# Redesigning a nanobody against a Microbacterium cupin

The target was a cupin from Microbacterium.

Target sequence: MREYITTPGRGPRLHRHPYAETFVIHHGRALFTVGEEQVVGVGGQILVVPSLVTHRFEVLDGGTYEATHVHASDRFITEWLE

Starting nanobody, numbered sequentially rather than by an antibody scheme: QVQLVESGGGLVQPGGSLRLSCVASGFTSSNYIVNWFRQAPGKEREFVAGVVSLGDITYYADSVKGRFTVSRDDAKNTVYLQMNSLKPEDTGVYYCKRRELGSPTGLWGQGTQVTVSS

Here is the predicted structure of the unmutated complex.
Amino acid sequence: MREYITTPGRGPRLHRHPYAETFVIHHGRALFTVGEEQVVGVGGQILVVPSLVTHRFEVLDGGTYEATHVHASDRFITEWLE
Amino acid sequence: QVQLVESGGGLVQPGGSLRLSCVASGFTSSNYIVNWFRQAPGKEREFVAGVVSLGDITYYADSVKGRFTVSRDDAKNTVYLQMNSLKPEDTGVYYCKRRELGSPTGLWGQGTQVTVSS
């Protein structure tokens, strides 16, 4: 799924999947919360969240967040924690 | 009342250094994001650098990476921008913006002028 988000602070609530999710970041930056850790992902990086690891992100200032989010499943399955 | 005040701007030679301060007052949250922006005459305001308080994570525009450093002193409610190896292209009014994590709404300071000229 290709994502284009321009508004800082936008992003999904805390959740997890029973499969891995890969974030291929093309442009911009976002603050990812993965488990209890935070990392800023930027264009040119690939972030992998393992199965059942809780996560969210929010877009940061400094340009449009543009990424491809790859779910390692033939269907979307999401457990919301917030 | 909540307030952000930038200071530390001035006139400096190319290759010089300045340290800007962004002093916050009236804020109650320790989970914030502070960004530095700059605006040259006739140009759009552009992102320079930022810090996420949670995890103390800094990030930079490509044009300043390796030359500028963001730091924090929470005891003084201050975020700093250390600017080294300054170039004429760095000239502009520097603003800090503060928002809480998860909120798109933030508060802007009034700005401080930085001029890099021989």

All structures and effects on binding described here were computed by a prediction model, not measured in a laboratory.

1. The R99F variant's predicted binding fell far below that of its parent, the starting design. In the binder's CDR3 loop, R99 had formed salt bridges with target E58 and D61, hydrogen-bonded to the backbone of V59 and rested against P8. Phenylalanine offers neither a positive charge nor a side-chain hydrogen-bond donor, which may explain why the variant could not be placed reliably on the target.

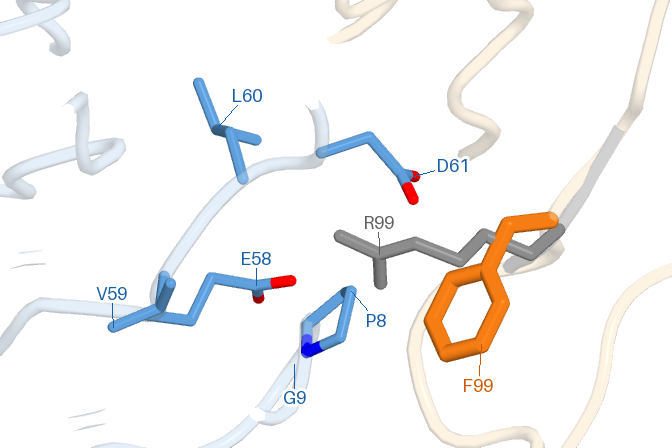
R99F overlaid on the parent's pose, with the old side chain in gray, the new one in orange, and target residues including P8, E58, V59 and D61 in blue. The close-ups each come from a single predicted structure, whose polar contacts are dashed; the text follows the consensus of the predictions, so the two can differ.

2. With Y59R, predicted binding weakened sharply. The binder's Y59, in CDR2, had lain against target R29, V40 and L60. No convincing complex emerged for the variant, but a likely difficulty was that arginine brought a positive charge next to the target's own R29. Tyrosine stayed.

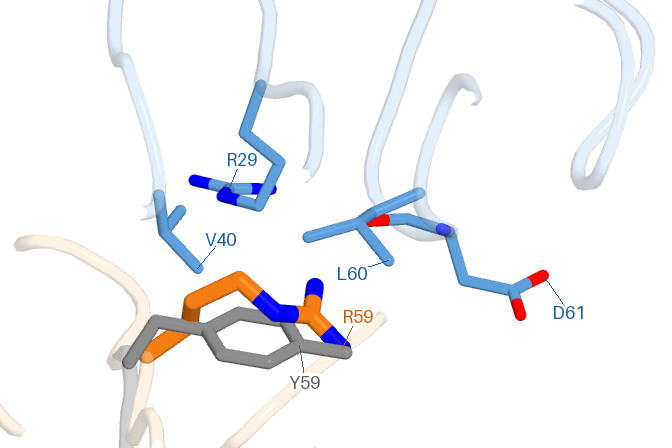
Y59R overlaid on the parent's pose, beside target R29, V40, L60 and D61.

3. R99E probably left the binder holding the target far less tightly, and the model found no dependable binding arrangement. The substitution reversed the charge of the CDR3 side chain that had paired with target E58 and D61, presumably turning attraction into repulsion. It was discarded.

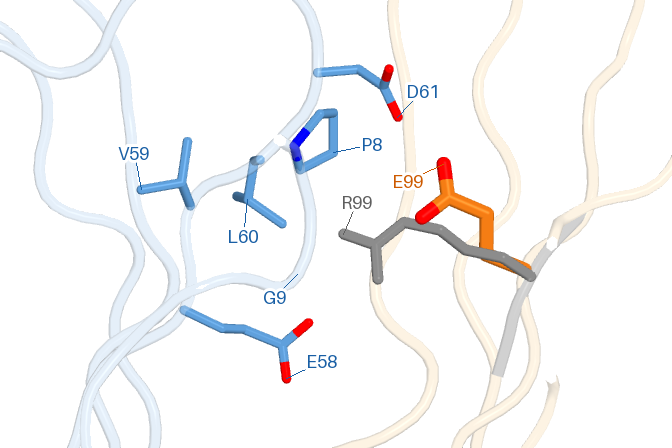
R99E superimposed on the parent's pose, near target P8, E58, V59 and D61.

4. The Y59F variant's predicted binding paralleled the parent's. Phenylalanine is tyrosine without the hydroxyl, and its ring still sat against target R29, V40 and L60. The hydroxyl therefore seemed to contribute little at this CDR2 position. With no clear gain, the parent kept Y59.

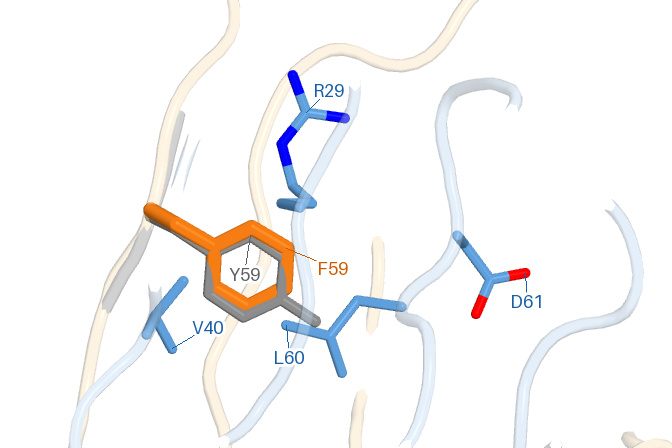
Y59F with target R29, V40, L60 and D61.

5. With I33K/P104K, modelled binding weakened greatly. In the parent, I33 in CDR1 had only grazed target E58 and L60, while P104 in CDR3 had brushed target T7 and P8. The variant had no trustworthy pose, and those faint contacts did not explain so large a loss. Neither lysine could be blamed individually, and both were dropped.

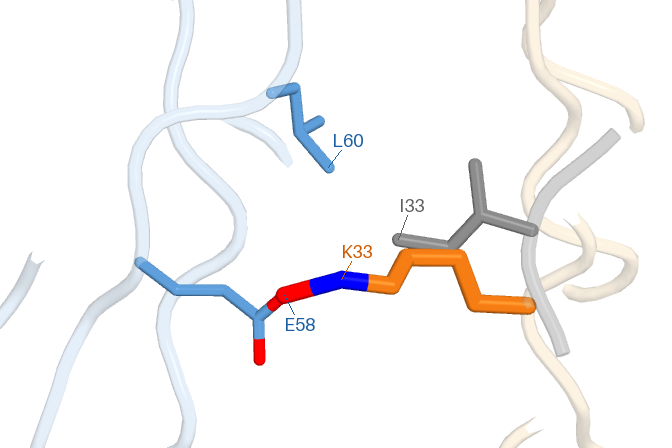
I33K with target E58 and L60.

6. R99D was predicted to leave the binder much more weakly bound, and its position on the target became uncertain. Like glutamate in round 3, aspartate would put a negative charge where arginine had engaged the acidic target residues E58 and D61. Shortening the acid brought no rescue, so R99 remained.

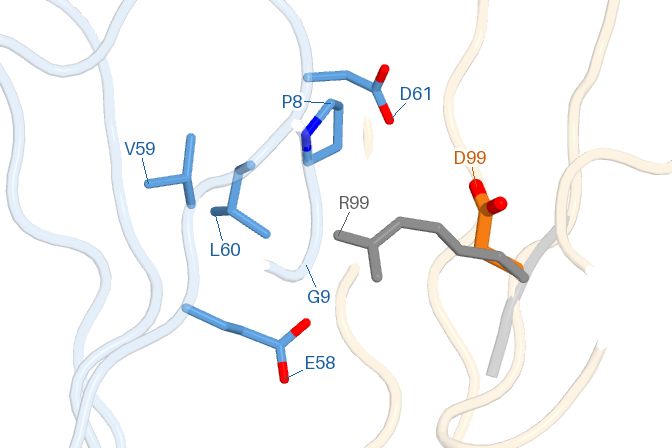
R99D overlaid on the parent's pose, near target P8, E58, V59 and D61.

7. The L54R variant outperformed the parent in predicted binding. Leucine at this CDR2 position had packed against target Q38, whereas arginine hardly touched it. Elsewhere, the binder's P104 settled against target T7. A polar side chain may suit this peripheral spot better than a hydrophobic one, although the contacts gave no clear reason for the gain. This variant became the parent.

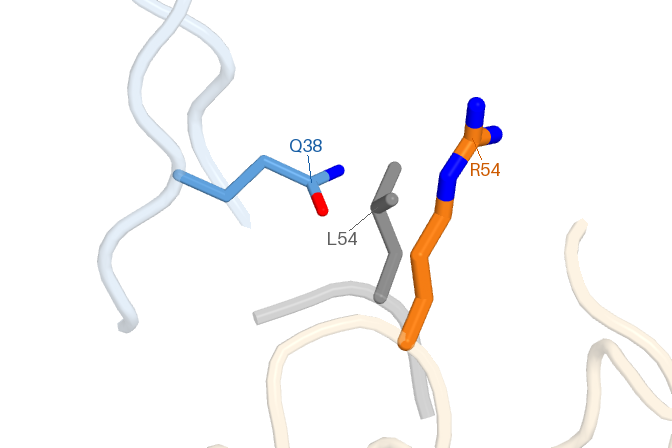
L54R beside target Q38.

8. With R54F/Y59G, computed binding fell steeply, and no reliable complex was found. The binder's R54 had made only glancing contact with target Q38, but its Y59 had covered target R29, V40 and L60. Glycine would remove that cover and could loosen the backbone, while phenylalanine made position 54 hydrophobic again. Either or both may have hurt, and neither was kept.

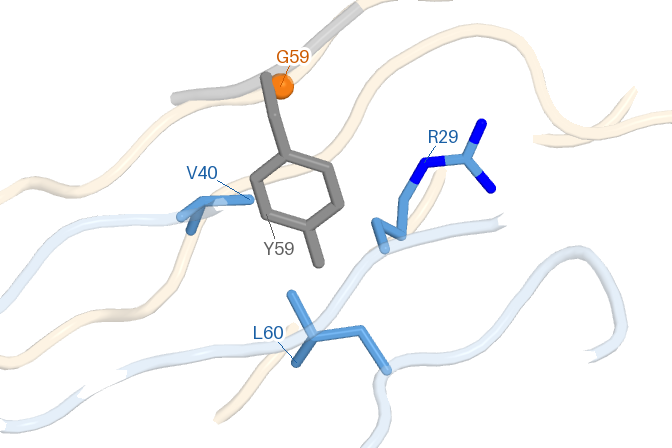
Y59G superimposed on the parent's pose, with target R29, V40 and L60.

9. I57L/S103E was predicted to leave the binder gripping the target more tightly. In CDR2, L57 retained isoleucine's contacts with target Q38 and V40 and added V39, on the same strand. In CDR3, E103 barely reached target P8, like the serine before it, and the binder's R99 lost its hydrogen bond to the backbone of target V59. Leucine's shape may fit the strand better, but the substitutions were never tested separately. Both were carried forward.

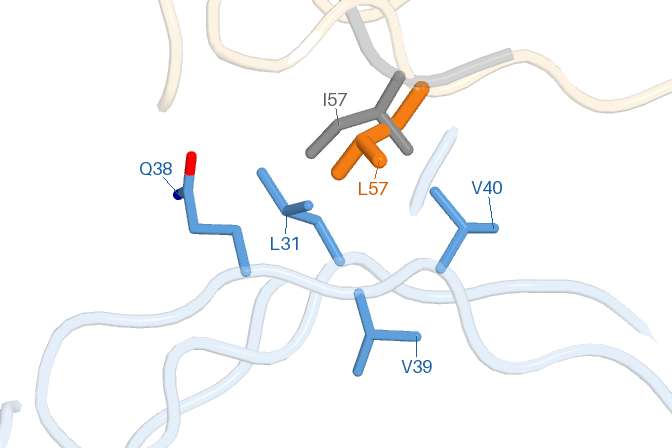
I57L with target L31, Q38, V39 and V40.

10. The V52L variant's predicted binding underperformed the parent's. Leucine at this CDR2 position still touched target L31, as valine had, but the binder's L57 lost its new contact with target V39. The larger side chain may have nudged the neighbouring packing out of place. Valine was retained.

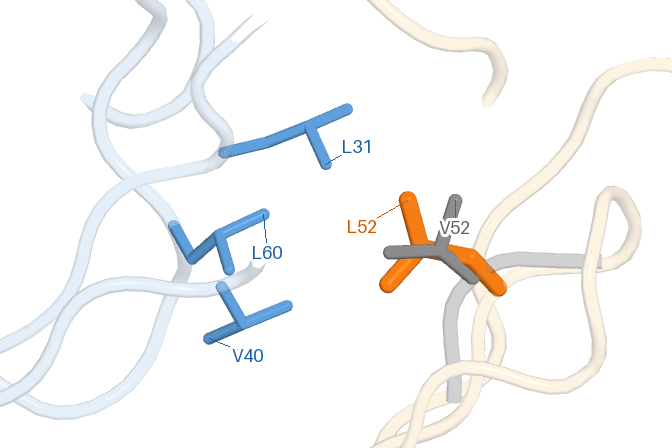
V52L with target L31, V40 and L60.

11. With Y59I, predicted binding weakened drastically, leaving no credible pose. Isoleucine is hydrophobic, like the phenylalanine tolerated in round 4, but it is shorter and branches close to the backbone. It probably could not reproduce the way a flat ring lay across target R29, V40 and L60. Hydrophobicity alone seemed insufficient, and the parent stood.

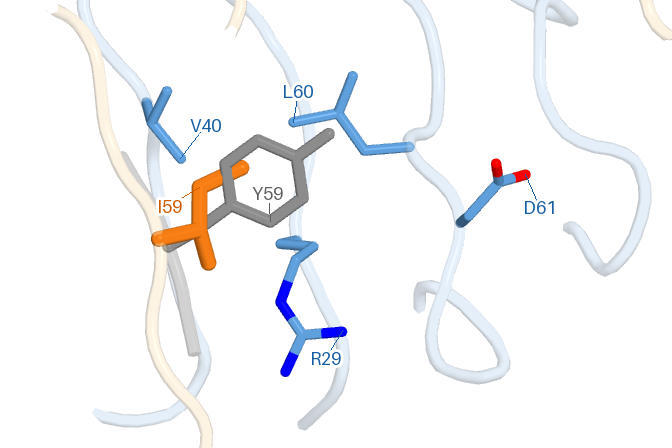
Y59I with target R29, V40, L60 and D61.

12. V52A, by the model's estimate, left the binder far less tightly bound. Alanine lost valine's packing against target L31 and had no stable contact of its own. The binder's L57 also came away from target V40, and its P104 from target T7, although its R99 regained the hydrogen bond to target V59. Together with round 10, this suggested that valine was about the size the site could use, and it stayed.

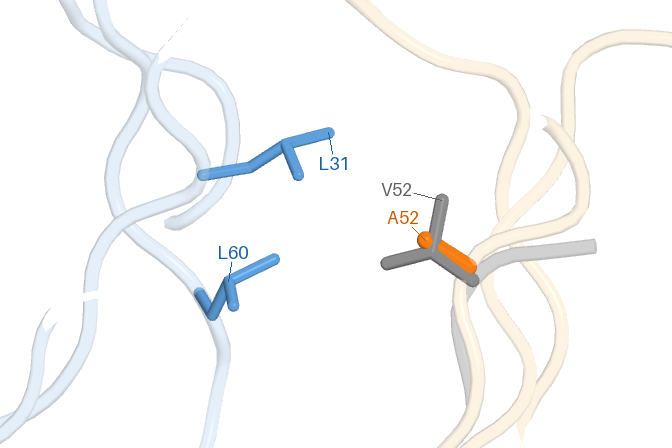
V52A with target L31 and L60.

13. The I33E variant surpassed the parent in predicted binding and replaced it. Where isoleucine had skimmed target E58 and L60, glutamate packed against L60 and D61 and hydrogen-bonded to the D61 backbone. The binder's N35 shifted its hydrogen bond to that backbone too, losing its packing on D61, while binder F37 and V52 picked up target G62 and L60, respectively. These gains apparently outweighed the costs: E33 sat near the negative charge of target D61, and the binder's R99 lost its salt bridge to that residue.

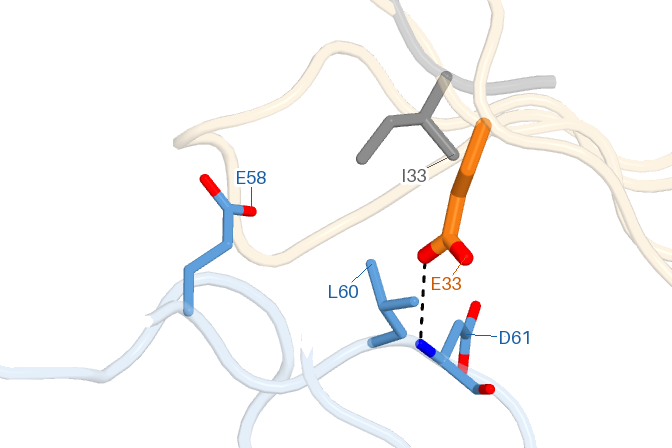
I33E with target E58, L60 and D61.

14. With Y59D, predicted binding improved. Aspartate kept the contacts with target R29 and V40, exchanged L60 for V42 and formed a salt bridge with R29. That arginine also gained a salt bridge from the binder's E33 and a hydrogen bond from its N35. Meanwhile, N35 left the backbone of target D61, and binder V52 parted from target L60. Charge pairing seemingly more than compensated for the missing ring, something arginine, glycine and isoleucine could not offer, though aspartate was tested only with E33 present. Y59D was carried forward.

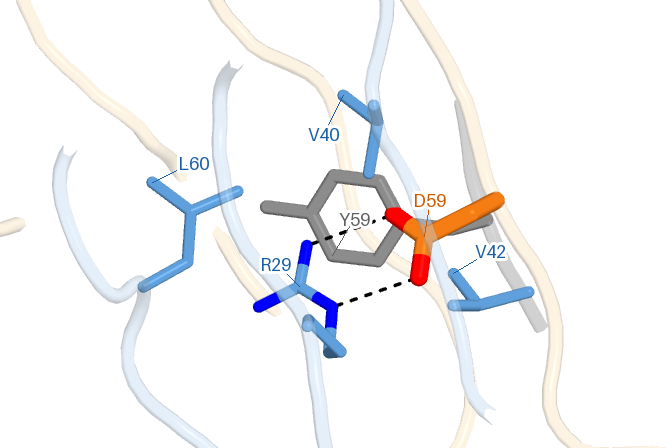
Y59D with target R29, V40, V42 and L60.

15. G50Q probably left the binder attached far more weakly. Glycine at this CDR2 position had scarcely touched target R29, and glutamine made only faint contact with R29, V40, L60 and D61. However, the binder's E33 and N35 lost their bonds to R29, and its V52 came off target L31. New packing and a hydrogen bond between binder R54 and target Q38 did not compensate. Glycine, which was kept, likely left room for the network around R29.

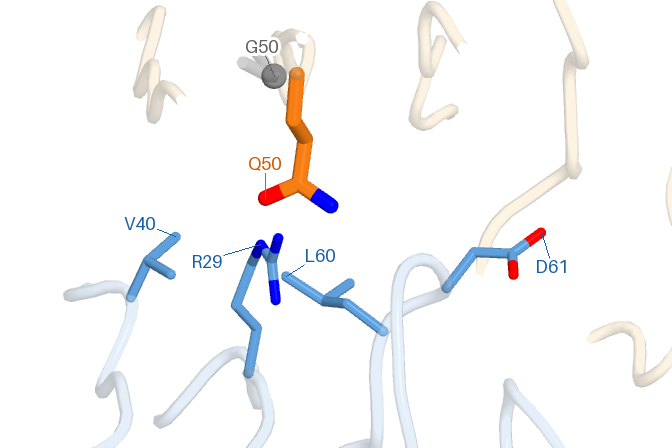
G50Q with target R29, V40, L60 and D61.

16. The R99Y variant trailed the parent by a wide margin in predicted binding and could not be positioned with confidence. By now, the binder's R99 was resting on target P8 and forming a salt bridge with E58. Tyrosine can pack against proline and donate a hydrogen bond, but it is neutral. As with the earlier replacements here, the lost positive charge was the likely problem, and arginine stayed.

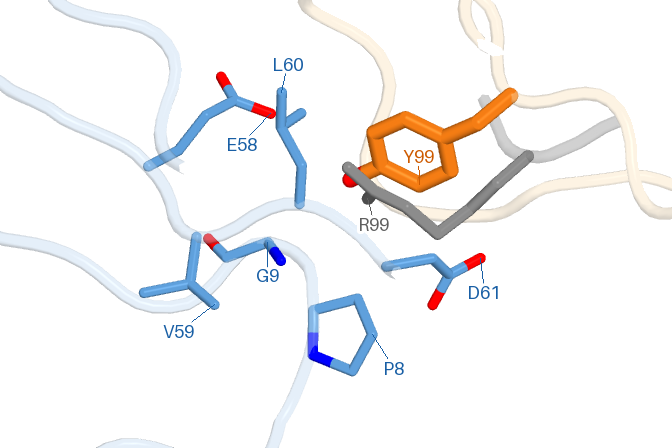
R99Y near target P8, E58, V59 and D61.

17. With K97E, modelled binding weakened severely, and no well-supported pose remained. K97, at the base of the binder's CDR3, had packed against target D61 and formed a salt bridge with it. Glutamate would remove that pairing and add another acid near D61, which already had the binder's E33 close by. The substitution was rejected.

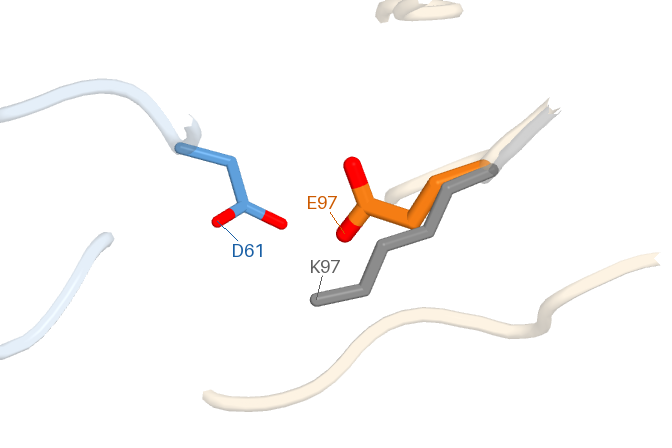
K97E overlaid on the parent's pose, beside target D61.

18. R54N probably left the binder holding the target about as tightly as before. Asparagine, like arginine, only brushed target Q38. This suggested that the gain in round 7 owed more to replacing leucine with a polar residue than to adding a positive charge. The parent kept R54.

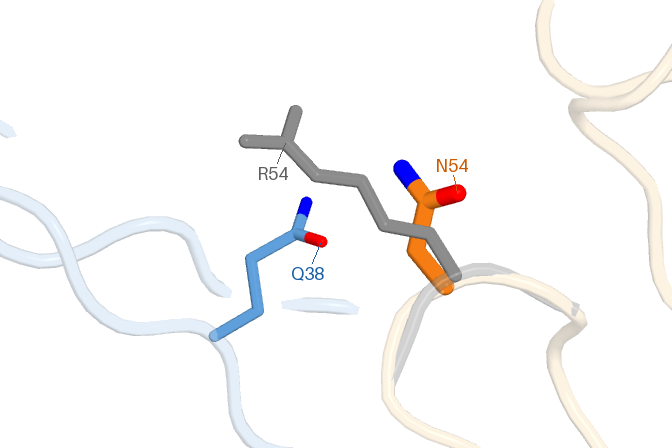
R54N beside target Q38.

The best design overall came from round 14 and carried I33E/L54R/I57L/Y59D/S103E. Its predicted binding was far better than the starting design's, and its interface was modelled with confidence.

Final sequence: QVQLVESGGGLVQPGGSLRLSCVASGFTSSNYEVNWFRQAPGKEREFVAGVVSRGDLTDYADSVKGRFTVSRDDAKNTVYLQMNSLKPEDTGVYYCKRRELGEPTGLWGQGTQVTVSS

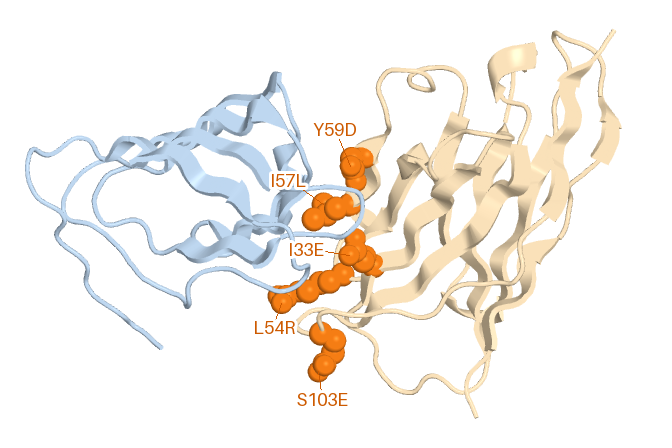
The whole final complex, with the target in pale blue, the binder in pale orange and the side chains that differ from the start as orange spheres.

For this target, the predictions favor a binder that complements the charges on both sides of the site. Facing target E58 and D61, they favor basic side chains, R99 and K97 respectively, supported by packing from binder L101 and a backbone hydrogen bond from binder G102, both to E58. Around target R29, they favor the acids E33 and D59, with N35 as a hydrogen-bond partner. An aromatic ring at binder position 59 is a workable second choice.

For packing, the predictions favor closely fitted hydrophobic side chains: binder V52 on target L31, binder L57 (adopted together with E103) along target Q38 to V40, and the untested framework residues F37 and F47 against target G62. Binder position 54 does best with a polar residue. The changes to avoid in the binder are removing the positive charge at 99, reversing it at 97, enlarging or shrinking V52, crowding position 50, and giving position 59 a side chain that is neither aromatic nor acidic.